The target is a DUF2188 domain-containing protein from Bradyrhizobium sediminis, possibly just one domain of it.

Target sequence: MSIRRDTWYVAFRHPNGLPEAYARASRTFATELEAKQFAAERLVDGCDDVTAGTLNPHQPKRIIGSSQLPRWLGIDK

Starting antibody Fv, with heavy and light chains each numbered sequentially: VH: EVQLVESGGGLVKPGGSLKLSCAASGFNFQIFYLSWVRQTPEKRLEWVAMIKPSKNSTYYPDSVKGRFTISRDNAKNTLYLQMSSLRSEDTAMYYCARIDGYGALAYWGQGTLVTVSS VL: DIQMTQSPASQSASLGESVTITCLASQTIGNRLAWYQQKPGKSPQLLIYAASNLADGVPSRFSGSGSGTKFSFKISSLQAEDFVSYYCQQSYQLPYTFGGGTKLEIK

Folding the sequences together gives this model.
Amino acid sequence: MSIRRDTWYVAFRHPNGLPEAYARASRTFATELEAKQFAAERLVDGCDDVTAGTLNPHQPKRIIGSSQLPRWLGIDK
Amino acid sequence: EVQLVESGGGLVKPGGSLKLSCAASGFNFQIFYLSWVRQTPEKRLEWVAMIKPSKNSTYYPDSVKGRFTISRDNAKNTLYLQMSSLRSEDTAMYYCARIDGYGALAYWGQGTLVTVSS
Amino acid sequence: DIQMTQSPASQSASLGESVTITCLASQTIGNRLAWYQQKPGKSPQLLIYAASNLADGVPSRFSGSGSGTKFSFKISSLQAEDFVSYYCQQSYQLPYTFGGGTKLEIK
Repeated sequence: MSIRRDTWYVAFRHPNGLPEAYARASRTFATELEAKQFAAERLVDGCDDVTAGTLNPHQPKRIIGSSQLPRWLGIDK
Repeated sequence: EVQLVESGGGLVKPGGSLKLSCAASGFNFQIFYLSWVRQTPEKRLEWVAMIKPSKNSTYYPDSVKGRFTISRDNAKNTLYLQMSSLRSEDTAMYYCARIDGYGALAYWGQGTLVTVSS
Repeated sequence: DIQMTQSPASQSASLGESVTITCLASQTIGNRLAWYQQKPGKSPQLLIYAASNLADGVPSRFSGSGSGTKFSFKISSLQAEDFVSYYCQQSYQLPYTFGGGTKLEIK
């Protein structure tokens, strides 16, 4: 039995995903680095609407929208 | 500034081995897919290896599978290509590259030349 | 494997003219197509990604279009530095594959 506390999420839309509400997916991670790695991989795969943010009890609270994602990943200045 | 600098190329006989290195700087190395791409004397571009950031999964075309191994050292910001059982058709300029969104190769190094000849 | 058929293999043009280069994919690749410029003695440089998006710092005289299997790359108002080689690349599936290249020569 392991205790895991994920404090980051990445949400995205599959490039061949289902229409409407079931097209979106998400994963959670214990660290920002893991979230960044996953988000960057989704961009390579061509996923749409890739976003990230924090989950309780992580502080400070962060929400990274898709337009801000390149800057958060260090791709775009 | 993003920089990728390859090294380790040279002259090697068929059947021989060679290990290429790519020193990276100016970006968060550990979050990106990285790749090796080669350019033959005929100027044809061929993708030869790719490595994921999160799971270190590796991918190869059939032409090099089983002979080439891509690896990375995140502590040293360095990408490697171990080549073995080299053939004359492996003669090429070898570039390392960072894979960005939509699988585009956004940054390339200057290349290192590998010549496989008797 | 997805074959990328790039045409023409070479093209002559004059300064200020426009040229169009074509890549055909052997199957649909959506918009997973990039265009590269390669100057003699240098590595390729990304010009266009996802079929139509200009990479940072690329002049607006370069453009790309298409989806599915047929893609076009256009240079408007050719400058002297544009007479070099160009390649397309698909990233829809592994192995990633490149077109055979187009050498643009000054007439």

Nothing here is measured in a lab: the structures and the effect of every swap come from computer prediction.

Q: What happens with R to W at position 32 of the light chain, in CDR-L1?

A: The variant is predicted to bind far more weakly than the starting design. Light R32 hydrogen-bonds to the backbone of target D45 and G46 and rests against G46. With tryptophan, no reliable binding pose emerges. The starting interface may depend on those bonds, so the arginine stays.

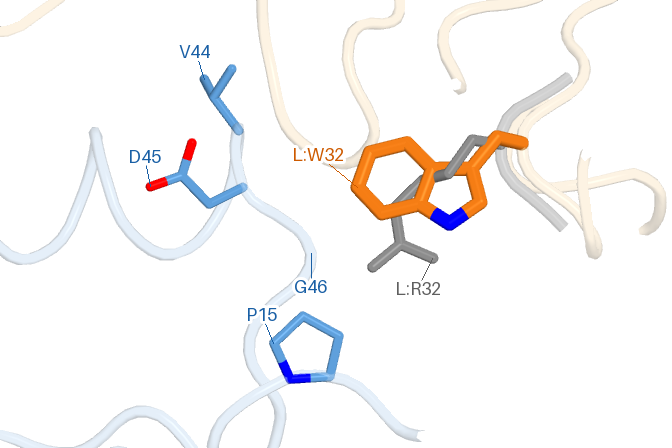
Light R to W at position 32, with the old side chain gray, the new one orange, and target P15, V44, D45 and G46 blue. Only one of the repeated predictions is pictured each time, with dashes for its possible hydrogen bonds; some don't hold up in repeat predictions, and the text doesn't count them.

Q: What about G to Y at heavy position 101, in CDR-H3?

A: This swap is expected to enhance affinity, and the variant becomes the current lead. Glycine only grazes target L43 and V44, whereas tyrosine packs against L43 and I75, plausibly covering greasy surface that glycine leaves open. Elsewhere, heavy P53 gains a backbone hydrogen bond to target Q37, and light R32 loses its bond to G46.

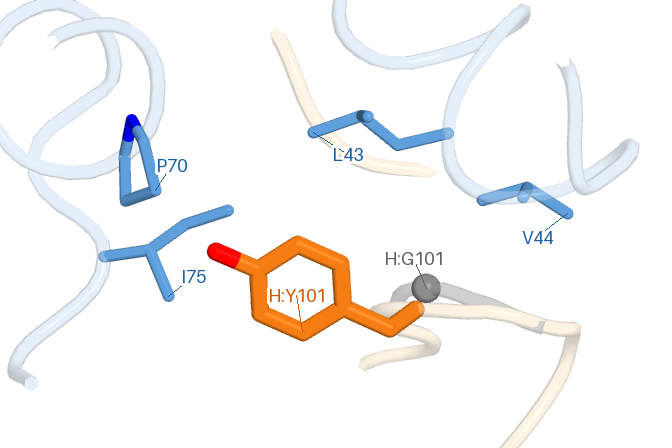
Heavy G to Y at position 101, with target L43, V44, P70 and I75.

Q: How does K to L at heavy position 52 fare together with Y to K at light position 92?

A: The pair is expected to hurt and is dropped. In CDR-H2, heavy K52 and its replacement both just brush target E41, while light position 92, in CDR-L3, makes no lasting contact either way. The bond from heavy P53 to target Q37 disappears. Removing a positive charge near E41 could matter, but neither swap can be blamed alone.

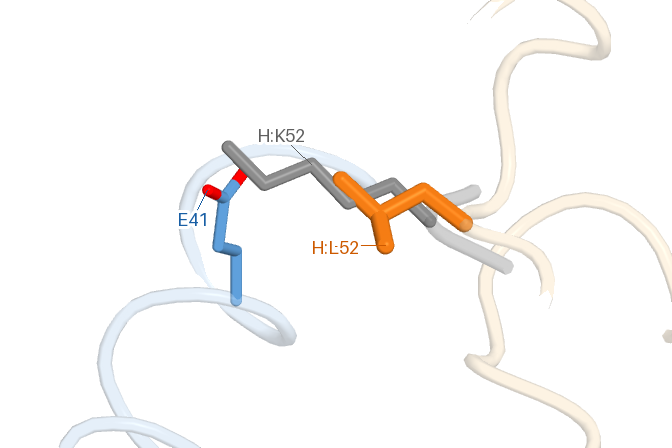
Heavy K to L at position 52, with target E41.

Q: What does Y to V at heavy position 101 do?

A: It is expected to reduce affinity relative to the current lead. Valine still packs against target L43 but loses I75. Its short, branched side chain seems unable to span the two, so tyrosine is kept.

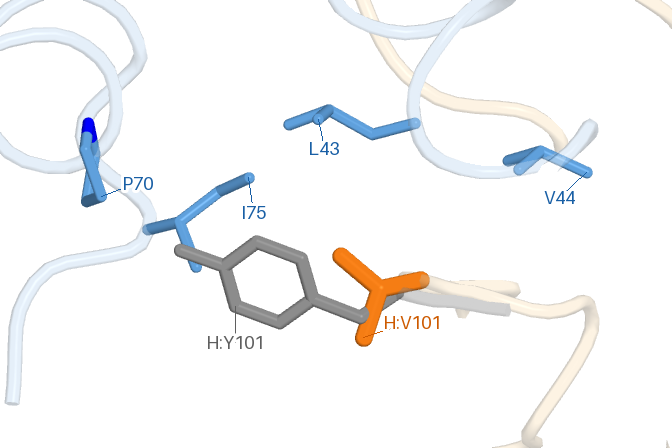
Heavy Y to V at position 101, with target L43, V44, P70 and I75.

Q: And Y to S at light position 92?

A: Predicted binding is about the same, and the swap is not adopted. Neither residue holds a steady contact with the target, which suggests that the ring adds little here.

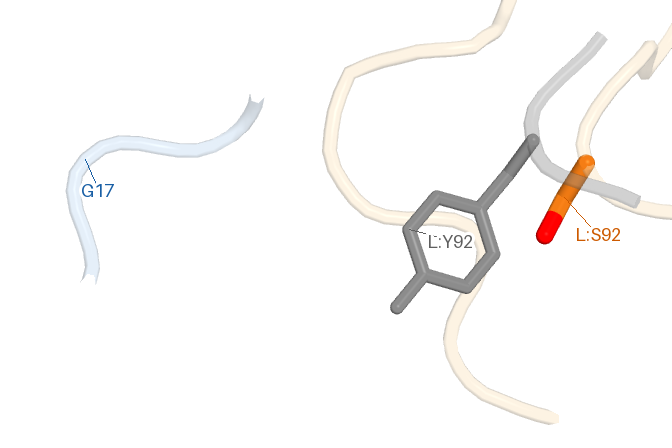
Light Y to S at position 92, with target G17.

Q: What does R to W at light position 32 do with heavy Y101 in place?

A: This variant is predicted to bind more tightly and becomes the current lead. Arginine's remaining hydrogen bond, to the target D45 backbone, gives way to tryptophan packing against D45 and G46. Heavy D100 gains contact with target I75, while heavy P53 loses its bond to Q37.

The same swap is strongly disfavored in the starting design, which differs only at heavy position 101. Perhaps Y101 anchors the complex well enough that arginine's bonds become dispensable and a broad ring can settle against the target.

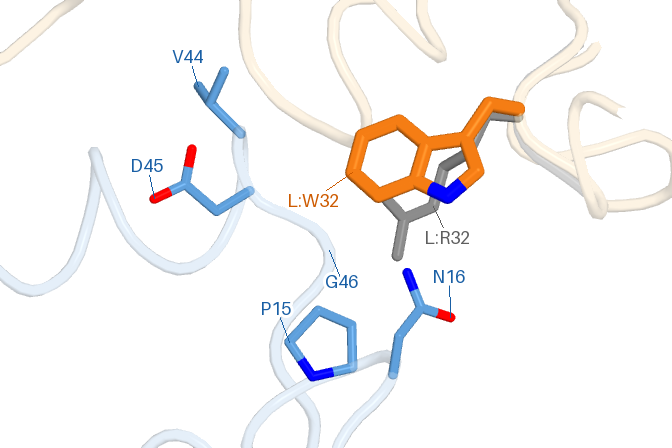
Light R to W at position 32, with target P15, N16, V44, D45 and G46.

Q: What comes of S to R at heavy position 54 plus Y to S at heavy position 102?

A: A large drop in affinity is predicted, and neither swap is kept. In the current lead, heavy S54 in CDR-H2 hydrogen-bonds to target E41. Heavy Y102 in CDR-H3 pairs its backbone with those of target L43 and V44 and lies against G46. The variant has no dependable pose. Arginine might crowd the site, or serine might leave the loop less supported, but the two effects cannot be separated.

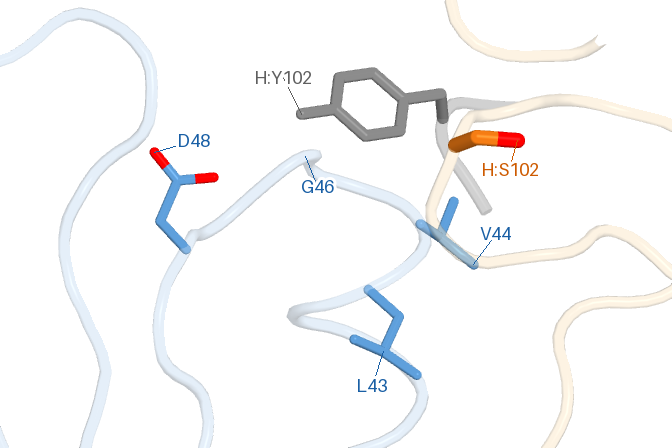
Heavy Y to S at position 102, laid onto the earlier design's pose, with target L43, V44, G46 and D48.

Q: How about F to P at heavy position 32 with R to Y at heavy position 98?

A: Together they are expected to hurt badly, so the current lead stands. Heavy F32 in CDR-H1 packs against target I75, which heavy R98 in CDR-H3 only skims. No trustworthy pose is found after the swaps. Proline removes an aromatic ring and constrains the backbone, while tyrosine removes a charge at the base of CDR-H3. Either could unsettle the loops.

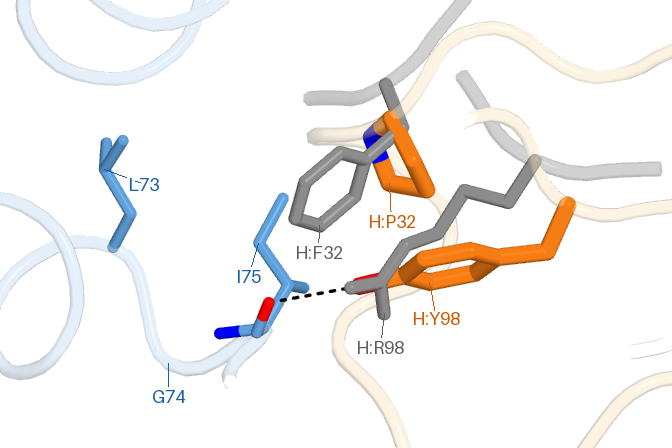
Heavy F to P at position 32 and R to Y at position 98, with target L73, G74 and I75.

Q: What is the effect of Y to L at heavy position 101?

A: The variant is predicted to bind much more weakly and is set aside. Leucine touches target L43 and I75, just as tyrosine does. However, heavy D100 loses its packing on I75, and heavy Y102 loses its backbone bond to V44. Tyrosine's shape may therefore help seat the surrounding loop in a way that greasiness alone does not.

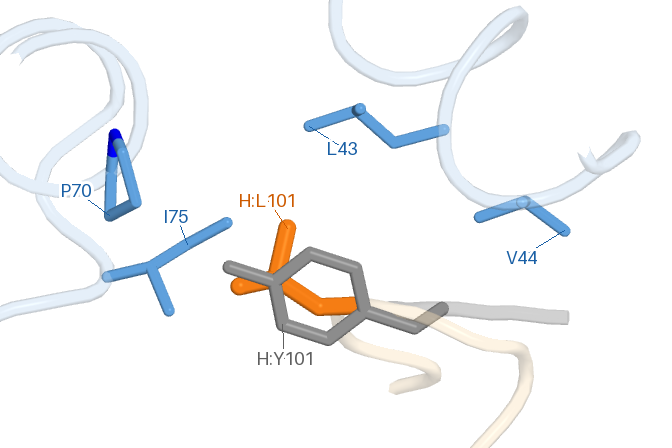
Heavy Y to L at position 101, with target L43, V44, P70 and I75.

Q: What if I to N at heavy position 31 is combined with D to E at heavy position 100?

A: This is expected to reduce affinity sharply, and both swaps are discarded. Heavy I31 in CDR-H1 nestles against target K36, Q37 and L73, and heavy D100 lies against I75. The variant cannot be placed on the target with confidence. Polar asparagine may be a poor substitute in that packing, or the longer glutamate may fit badly.

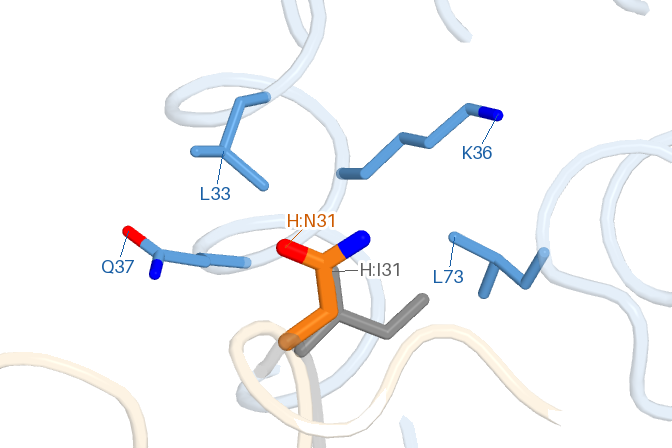
Heavy I to N at position 31, laid onto the earlier design's pose, with target L33, K36, Q37 and L73.

Q: How does Y to Q at heavy position 101 compare?

A: Far weaker binding is predicted, with no convincing pose, so tyrosine remains. A flexible side chain ending in a polar amide is probably a poor replacement for a ring against target L43 and I75.

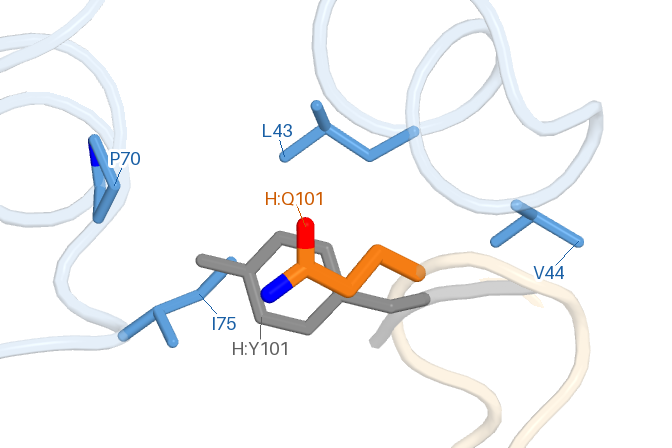
Heavy Y to Q at position 101, laid onto the earlier design's pose, with target L43, V44, P70 and I75.

Q: And Y to H at heavy position 101?

A: This swap is expected to hurt greatly and is not kept. No reliable pose emerges to show whether contact with target L43 and I75 survives. Histidine is aromatic but smaller and more polar than tyrosine, which suggests that the site needs a broad, mostly nonpolar face.

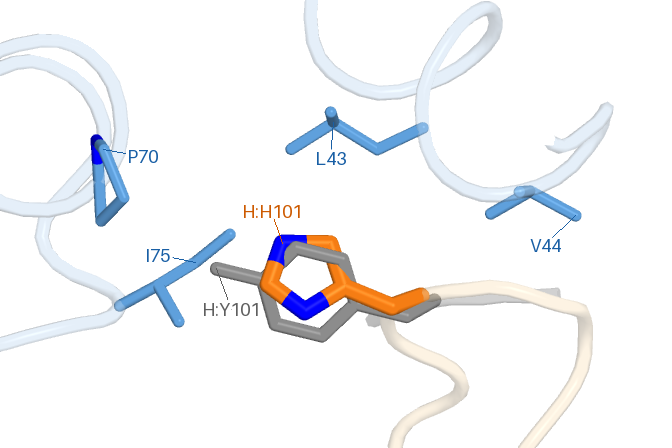
Heavy Y to H at position 101, with target L43, V44, P70 and I75.

Q: What follows from Y to H at heavy position 33 along with G to M at heavy position 103?

A: The pair is expected to help, and this variant becomes the current lead. In CDR-H1, histidine packs against target E41 and V44 as tyrosine does. In CDR-H3, methionine keeps glycine's backbone bond to V44 and adds side-chain packing on it. Heavy K52 now forms a salt bridge with target E41, and heavy D100 gains a backbone bond to V44, while heavy P53 loses contact with E41.

Methionine may enclose the valine more fully, and the smaller histidine may give the lysine room. Neither swap is tested alone, so the credit belongs to the pair.

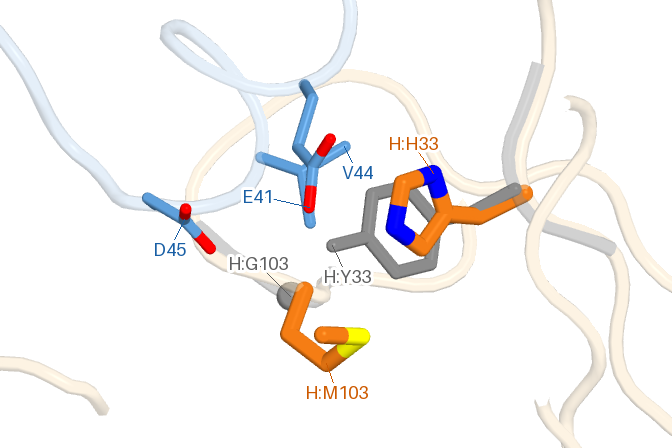
Heavy Y to H at position 33 and G to M at position 103, with target E41, V44 and D45.

Q: What does S to V at heavy position 54 bring?

A: Affinity is predicted to stay much as it is, and serine is retained. In the current lead, heavy S54 only grazes target Q37. Valine packs against it, but this added contact with a polar residue apparently counts for little.

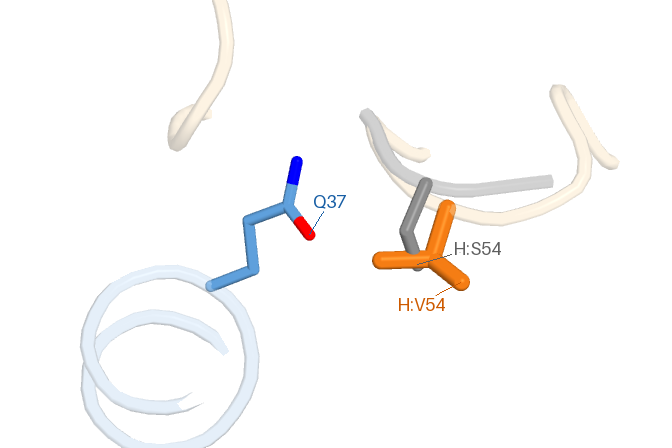
Heavy S to V at position 54, with target Q37.

Q: What about Q to S at light position 93, in CDR-L3?

A: No real change in binding is expected, and the current lead stays. Neither side chain makes a lasting contact with the target, so shortening it probably leaves the interface undisturbed.

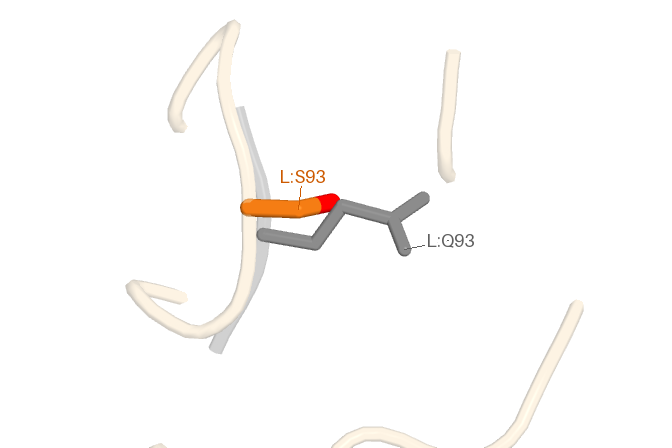
Light Q to S at position 93, with no target residue close enough to be drawn.

Q: How does S to V at heavy position 54 do alongside N to G at heavy position 56?

A: The variant is predicted to bind about as tightly as the current lead and is not adopted. Valine again turns a glancing touch on target Q37 into packing. Heavy position 56, also in CDR-H2, has no steady contact before or after. Since valine alone is also neutral, the glycine seems to matter little.

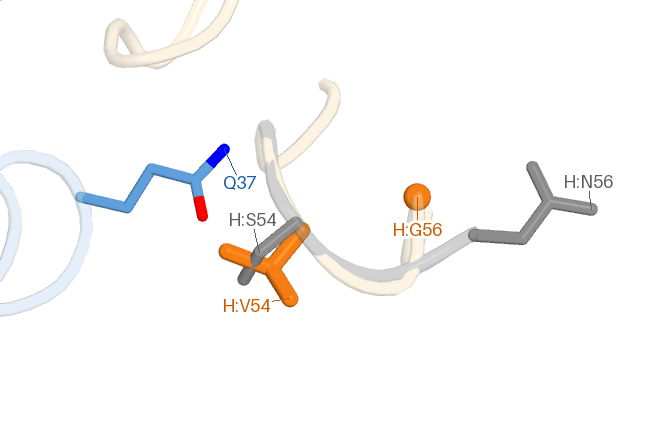
Heavy S to V at position 54 and N to G at position 56, with target Q37.

The best design overall carries Y to H at position 33, G to Y at position 101 and G to M at position 103 in the heavy chain, plus R to W at position 32 in the light chain. It has a confidently modelled interface and is predicted to bind far more tightly than the start.

Its sequence: VH: EVQLVESGGGLVKPGGSLKLSCAASGFNFQIFHLSWVRQTPEKRLEWVAMIKPSKNSTYYPDSVKGRFTISRDNAKNTLYLQMSSLRSEDTAMYYCARIDYYMALAYWGQGTLVTVSS VL: DIQMTQSPASQSASLGESVTITCLASQTIGNWLAWYQQKPGKSPQLLIYAASNLADGVPSRFSGSGSGTKFSFKISSLQAEDFVSYYCQQSYQLPYTFGGGTKLEIK

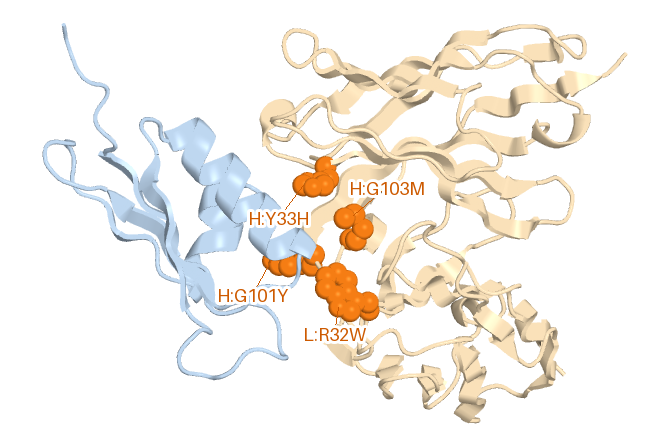
The whole final complex, with the target pale blue, the binder pale orange and the side chains that differ from the start as orange spheres.

The predictions favor a binder that grips target L43, V44 and I75 through CDR-H3. Heavy Y101 spans L43 and I75, and every alternative tried there is predicted to be weaker. The backbones of heavy D100, Y102 and M103 hydrogen-bond to V44, with Y102 also bonding to L43, while heavy I99 and M103 supply nonpolar packing on V44. Around this core, the favored design has heavy Q30 against target L33 and Q37, hydrophobic I31 against K36, Q37 and L73, and aromatic F32 against I75. Compact H33 and positively charged K52 meet target E41. A tryptophan at light position 32, beside target D45, is favored with heavy Y101 but not with glycine there.

The predictions argue against smaller, aliphatic or more polar residues at heavy position 101. They also disfavor the paired swaps tried at heavy 31 and 100, heavy 32 and 98, heavy 54 and 102, and heavy 52 with light 92, though the culprit in each pair is unknown. Valine at heavy 54, with or without glycine at heavy 56, and serine at light 92 or 93 offer no expected gain.